The target, a BON domain-containing protein from a Planctomycetales bacterium: MALSTDLKNASHPGQTSSTVDDIEREVEKRLHFSQHAGLRHITYRIDGGTVVLHGRVPSYYLKQLAQVKVTCVPGVECVENRIEVAVN

The starting binder, a nanobody: QVQLQESGGGLVQAGGSLRLSCAASGRTSSINFMGWFRQAPGKEREFVATVALKKGNPVYADFVKGRFTLSRDNAKNMVYLQMNSLKPEDTAVYYCGAATEDDVDFLVSDFDYWGQGTQVTVSS

Predicted complex (target, then binder):
Amino acid sequence: MALSTDLKNASHPGQTSSTVDDIEREVEKRLHFSQHAGLRHITYRIDGGTVVLHGRVPSYYLKQLAQVKVTCVPGVECVENRIEVAVN
Amino acid sequence: QVQLQESGGGLVQAGGSLRLSCAASGRTSSINFMGWFRQAPGKEREFVATVALKKGNPVYADFVKGRFTLSRDNAKNMVYLQMNSLKPEDTAVYYCGAATEDDVDFLVSDFDYWGQGTQVTVSS
């Protein structure tokens, strides 16, 4: 399963500002480097301060964890959690 | 330093309810998450529920299935675990934990501070 996005080098401090690029980098980091491998398949889109999550996870715990990890990223105002739970 | 004190444990019949409290004191501004883990005899400490103190909804282990509700009182640095529909398998020592990082996986190793624990015993 491919990751949803690559990290970008969007700006340097003091020259340009791109809050969306900083949010995207941090979201990618928190989902990709989680100790729970199931979070690495989650995809996302960022619309202003809103992050929309998609994907499939095996538990409600992981759906909740993905939302909390993204909610806690600085600059995120709202999370729309459209992750599906594939309960066995 | 952060200190955590649990209260509210006890003995209850199956189907009953208990409310656990955890008070944080000390350098509480450094805490980003507070929550509950439990440890039954002969088992490893396991995640029950946690919440980010600044924003976000509580996260629950799947075994909770709506029976427990975690809430917080930001002014008092308190979290509460309302436990309803208790079952004998909920019998454990319940520990309050706090994490200073804002990116955690809710593993035991992610939590920097722990209380002494409060015993919950559910009789059949």

The site combined helical target residues, including Arg30, Tyr61, Gln64, Leu65, Val68, Lys69 and Thr71, with a loop carrying Ser34, Gln35 and His36. The nanobody's CDR1, CDR2 and framework met the helical surface, while CDR3 also reached the loop. Numbering is sequential along each chain, not by an antibody scheme.

All structures and binding outcomes here were computed, not measured. Each round mutated the template, the best nanobody so far.

## Round 1: D102T and V104I

In CDR3, Asp102 formed a salt bridge with target Arg30, and Val104's backbone hydrogen-bonded to target Lys69. The variant was an equally good predicted binder, so the template stayed. Both positions kept their backbone hydrogen bonds, suggesting that these mattered more than the lost salt bridge.

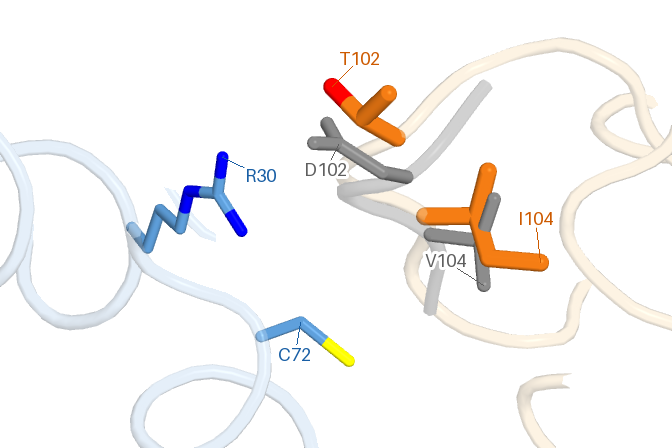
D102T and V104I near target Arg30 and Cys72, with old side chains gray, new ones orange and target residues blue. Dashes in these pictures mark polar contacts in a single prediction; only those that persist from model to model count as bonds in the text.

## Round 2: N57L

Asn57 in CDR2 only grazed target Gln67 and Val68. Leucine gave a better predicted binder, which became the template. It packed against target Val68 and Thr71, and covering that nonpolar surface probably outweighed the hydrogen bonds that binder Lys55 lost to the target backbone.

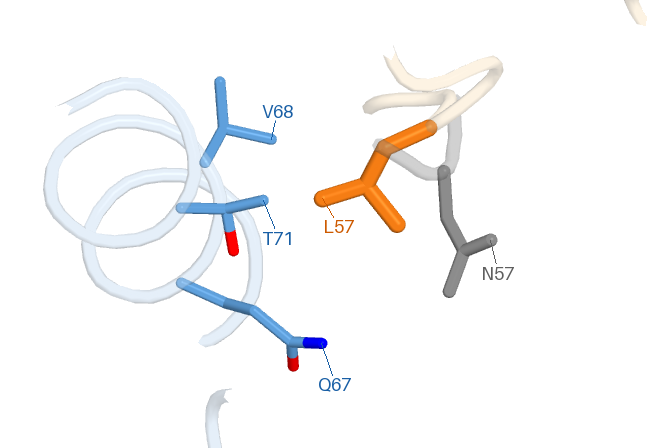
N57L beside target Gln67, Val68 and Thr71.

## Round 3: F106W and L107I

In CDR3, Phe106 rested on target Leu65, and Leu107 on target Gln35. This pair made a poorer predicted binder and was dropped. Ile107 kept its contact and Trp106 spread across target Tyr61, Gln64, Leu65 and Val68, but binder Leu57 and Val59 lost packing. The bulky indole may have crowded them.

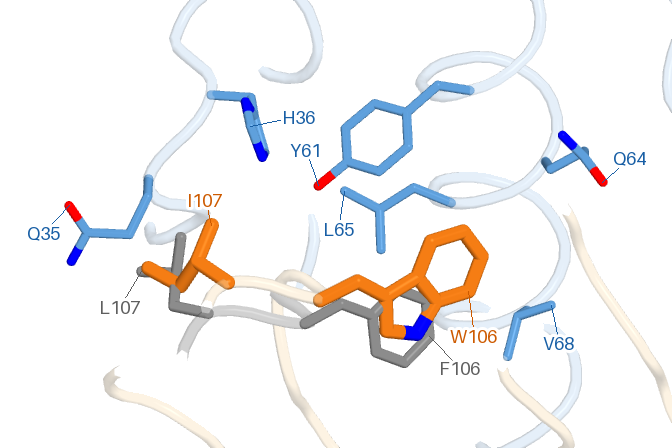
F106W and L107I with target Gln35, His36, Tyr61, Gln64, Leu65 and Val68.

## Round 4: F33R and D105E

Phe33 in CDR1 packed on target Val68. Asp105 in CDR3 hydrogen-bonded to the target's Ser34–His36 loop and Tyr61, and formed a salt bridge with its Lys69. The result, a far poorer predicted binder, was discarded. Arg33 hardly reached the target. Glu105 kept most interactions, but binder positions 102 and 104 lost their backbone hydrogen bonds. Either mutation could have been responsible.

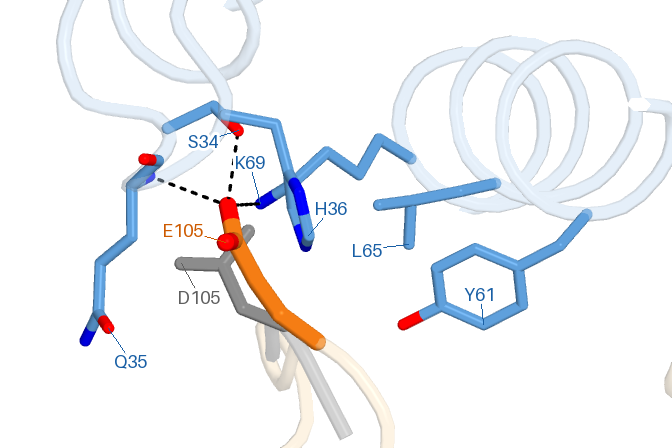
D105E among target Ser34, Gln35, His36, Tyr61, Leu65 and Lys69.

## Round 5: L57K and D105S

Leu57 covered target Val68 and Thr71, while Asp105 linked the target's loop to its Lys69. Replacing both produced a far poorer predicted binder, which was set aside. Lys57 found no stable partner. Ser105 hydrogen-bonded to target His36 and touched Leu65, but lacked the salt bridge and most loop contacts. Both losses plausibly contributed.

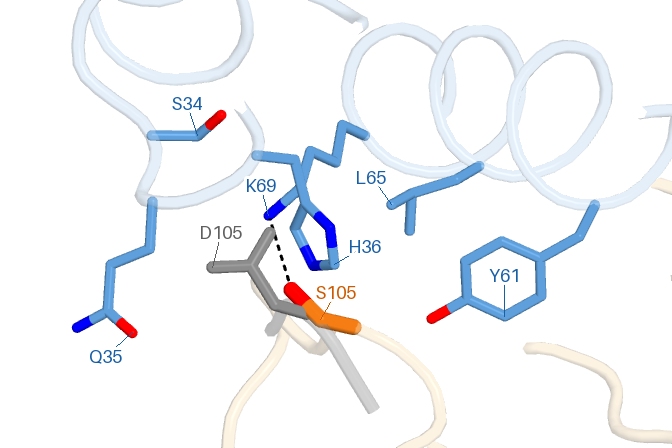
D105S among target Ser34, Gln35, His36, Tyr61, Leu65 and Lys69.

## Round 6: D103N

Asp103 in CDR3 lay against target Arg30 and formed a salt bridge with target Lys69. The variant was a comparable predicted binder and was not adopted. Asparagine kept the packing and hydrogen-bonded to the same lysine, so a neutral polar group apparently sufficed.

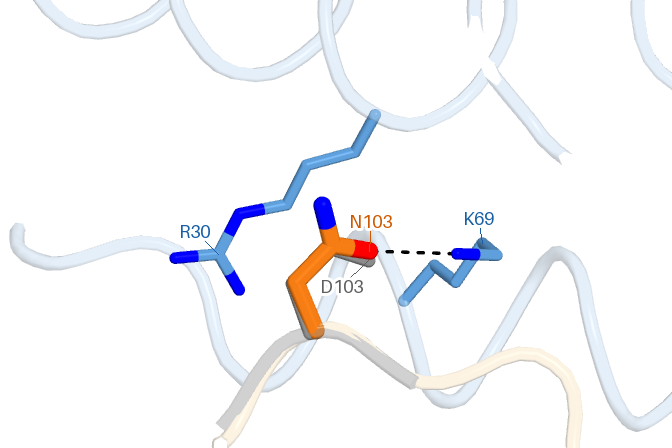
D103N beside target Arg30 and Lys69.

## Round 7: F33V

This mutation removed the ring that had packed on target Val68. Alone, it made a far poorer predicted binder, leaving the template unchanged. Val33 had no lasting target contact, and binder Asp102 lost its backbone hydrogen bond to target Arg30. Since round 1 had lost the Phe33 contact harmlessly, the ring may chiefly have supported CDR3's shape.

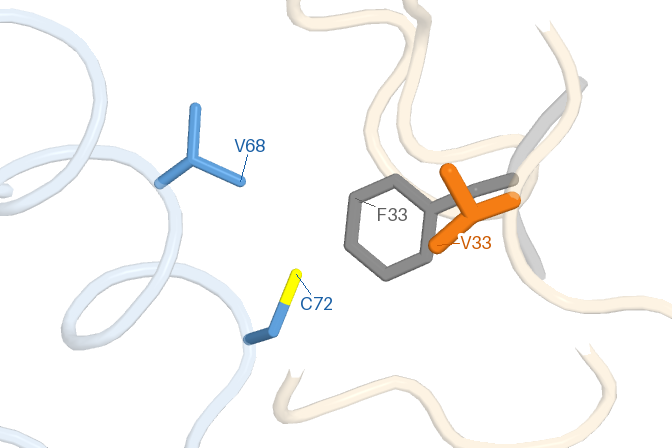
F33V near target Val68 and Cys72.

## Round 8: V59I and D102K

Val59 in CDR2 touched target Tyr61, Gln64 and Val68, and Asp102 paired with target Arg30. The variant was neither a better nor a poorer predicted binder, and was not kept. Ile59 traded target Val68 for Leu65. Lys102 retained the backbone hydrogen bond despite its reversed charge, again suggesting a dispensable salt bridge.

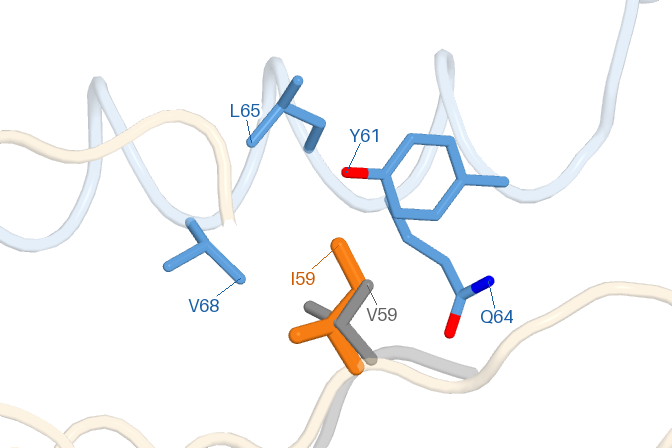
V59I against target Tyr61, Gln64, Leu65 and Val68.

## Round 9: V59I

Val59, on target Tyr61, Gln64 and Val68, was now mutated alone. A similar predicted binder resulted, and valine stayed. Isoleucine held those contacts and added target Leu65, but the extra packing apparently contributed little.

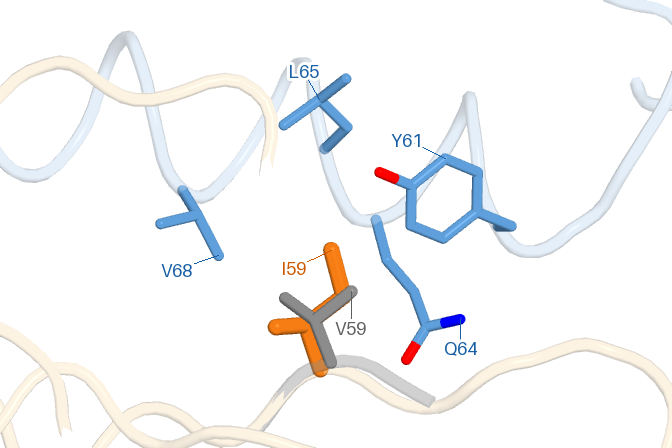
V59I alone, with target Tyr61, Gln64, Leu65 and Val68.

## Round 10: F106N and L107F

Phe106 still lay on target Leu65, and Leu107 on target Gln35. Together the mutations yielded a better predicted binder, the new template. Asn106 hydrogen-bonded to target Tyr61, Phe107 packed on target Gln35 and His36, and binder Val59 reached target Leu65. Binder Phe33 and Lys55 lost their packing. Moving the ring toward the loop may have improved the fit, though neither mutation was tested alone.

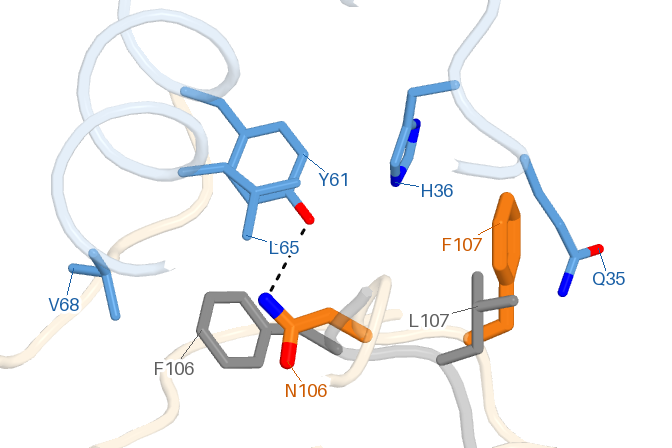
F106N and L107F with target Gln35, His36, Tyr61, Leu65 and Val68.

## Round 11: D103N

In this template too, Asp103 touched target Arg30 and paired with target Lys69. Asparagine again gave an equivalent predicted binder and was not retained. As before, a hydrogen bond seemed to substitute for the salt bridge.

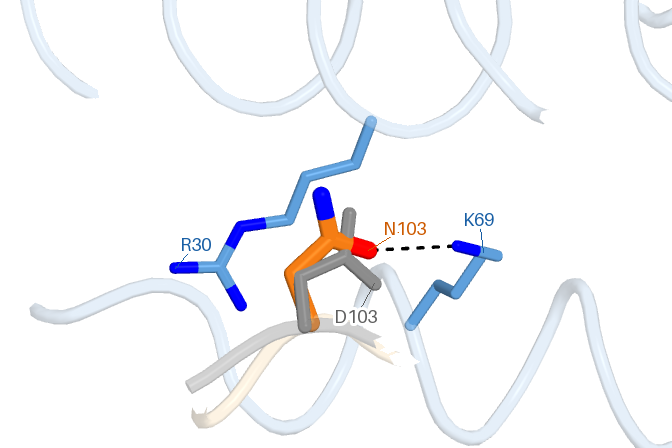
D103N with target Arg30 and Lys69.

## Round 12: D103W and F107W

Asp103 contacted target Arg30 and Lys69, while Phe107 covered target Gln35 and His36. The double tryptophan variant was a poorer predicted binder and went no further. Trp107 added a hydrogen bond to target Gln35, and Trp103 packed on target Arg30, Ser34 and Lys69 without a salt bridge. Binder Asp102 and Val104 lost their polar contacts, perhaps displaced by the added bulk.

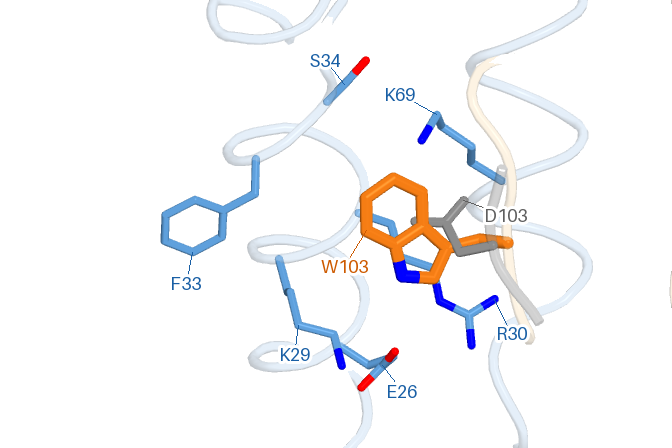
D103W amid target Glu26, Lys29, Arg30, Phe33, Ser34 and Lys69.

## Round 13: L57M

Leu57 sat on target Val68 and Thr71. With methionine the nanobody was about as good a predicted binder, so leucine remained. Met57 covered the same patch plus target Gln67, suggesting that either medium-sized hydrophobic side chain suited it.

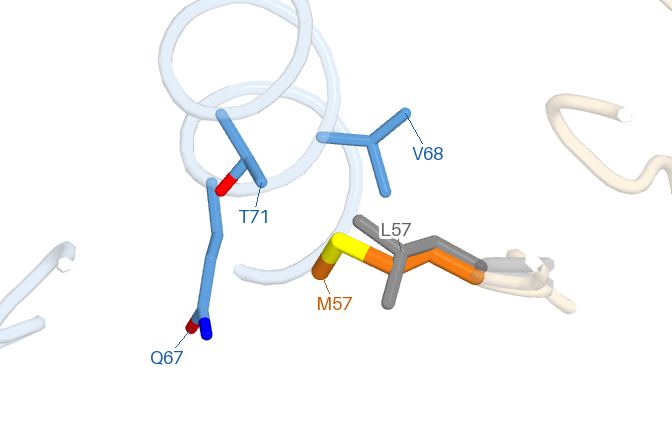
L57M beside target Gln67, Val68 and Thr71.

## Round 14: V59A

Val59 now packed against target Tyr61, Gln64, Leu65 and Val68. The alanine variant was a comparable predicted binder and did not replace the template. Ala59 only skimmed the surface, so, as isoleucine had suggested, packing here probably counted for little.

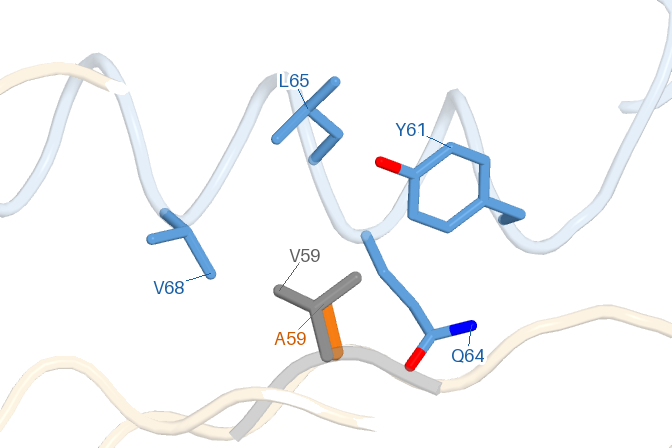
V59A near target Tyr61, Gln64, Leu65 and Val68.

## Round 15: D105A and D110N

Asp105 held its polar network with the target's loop, Tyr61 and Lys69, whereas Asp110 in CDR3 just brushed target Gln35. This far poorer predicted binder was rejected. No reliable binding pose emerged, so new contacts could not be read. Losing the Asp105 carboxylate was the likelier cause, although D110N was not tested separately.

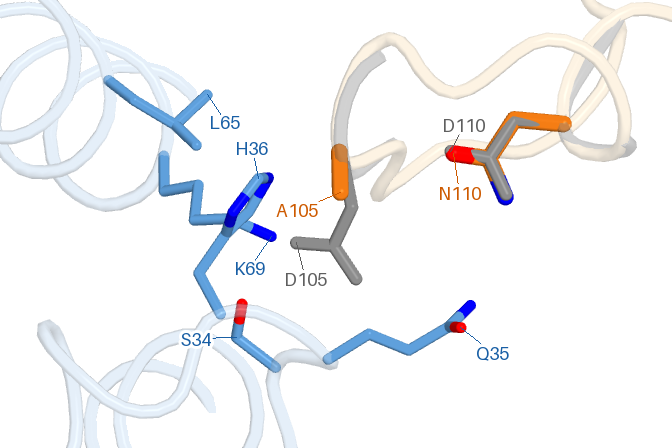
D105A and D110N laid onto the template's pose, with target Ser34, Gln35, His36, Leu65 and Lys69.

## Round 16: L57W and D105E

Leu57 packed on target Val68 and Thr71, and Asp105 engaged the target's loop, Tyr61 and Lys69. Changing them gave a far poorer predicted binder, and the template stood. Trp57 made only glancing contact, while Glu105 reproduced aspartate's interactions. Lost packing or strain from the longer acid might have contributed, but the contacts did not fully explain so large a drop.

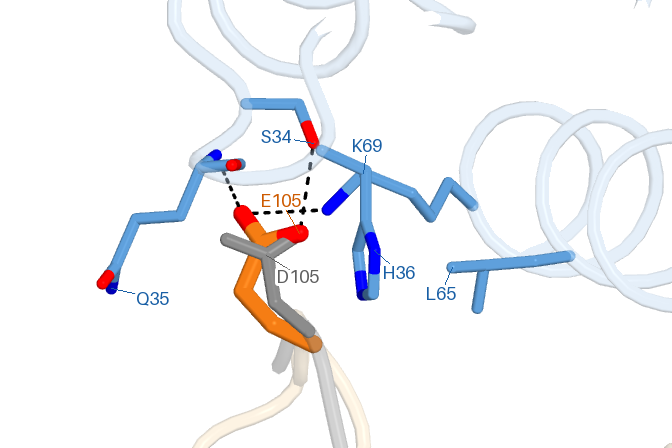
D105E beside target Ser34, Gln35, His36, Leu65 and Lys69.

## Round 17: S30I

Ser30 in CDR1 had no persistent target contact. The variant was much the same as a predicted binder and was not carried forward. Ile30 likewise stayed clear of the target, which probably explained the indifference.

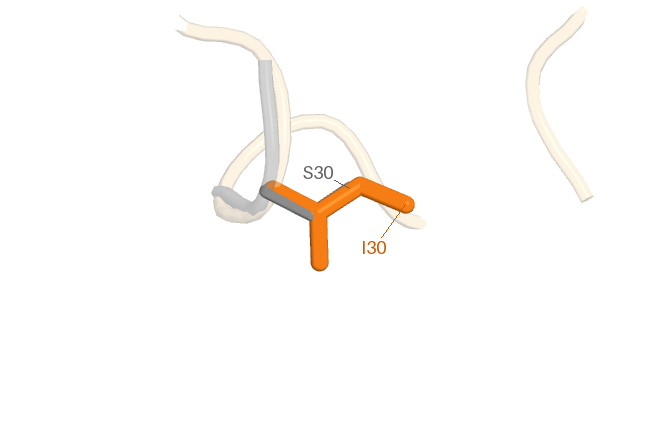
S30I, with no target residue close enough to be drawn.

## The final design

The best design came from round 10 and carried N57L, F106N and L107F: QVQLQESGGGLVQAGGSLRLSCAASGRTSSINFMGWFRQAPGKEREFVATVALKKGLPVYADFVKGRFTLSRDNAKNMVYLQMNSLKPEDTAVYYCGAATEDDVDNFVSDFDYWGQGTQVTVSS

It was a far better predicted binder than the starting nanobody, with a confidently modelled interface.

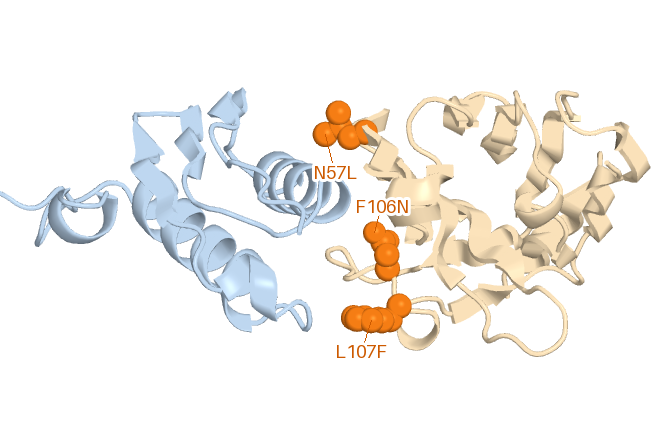
The final complex, with the target pale blue, the binder pale orange and side chains differing from the start as orange spheres.

The predictions favored a CDR3 that kept Asp105 between the target's Ser34–His36 loop and Lys69. Every variant replacing it was a far poorer predicted binder, though each carried another mutation. They also favored leucine or methionine at binder position 57 over target Val68 and Thr71, and the combination of polar Asn106 at target Tyr61 with aromatic Phe107 on target Gln35 and His36. Binder Phe33 was worth keeping even without steady target contact.

Backbone hydrogen bonds from binder positions 102 and 104 to target Arg30 and Lys69 completed the CDR3 interface. Framework Phe47, Tyr60 and Asp62, never varied, met the target's Tyr60, Tyr61 and Gln64. Binder positions 30, 59 and 102 tolerated the side chains tried, and 103 accepted aspartate or asparagine.

The predictions argued against shrinking binder Phe33 or disturbing Asp105, and more tentatively against tryptophan at 57, 103, 106 or 107, tried only in paired mutations. Extra contacts were a poor trade when neighboring residues lost theirs.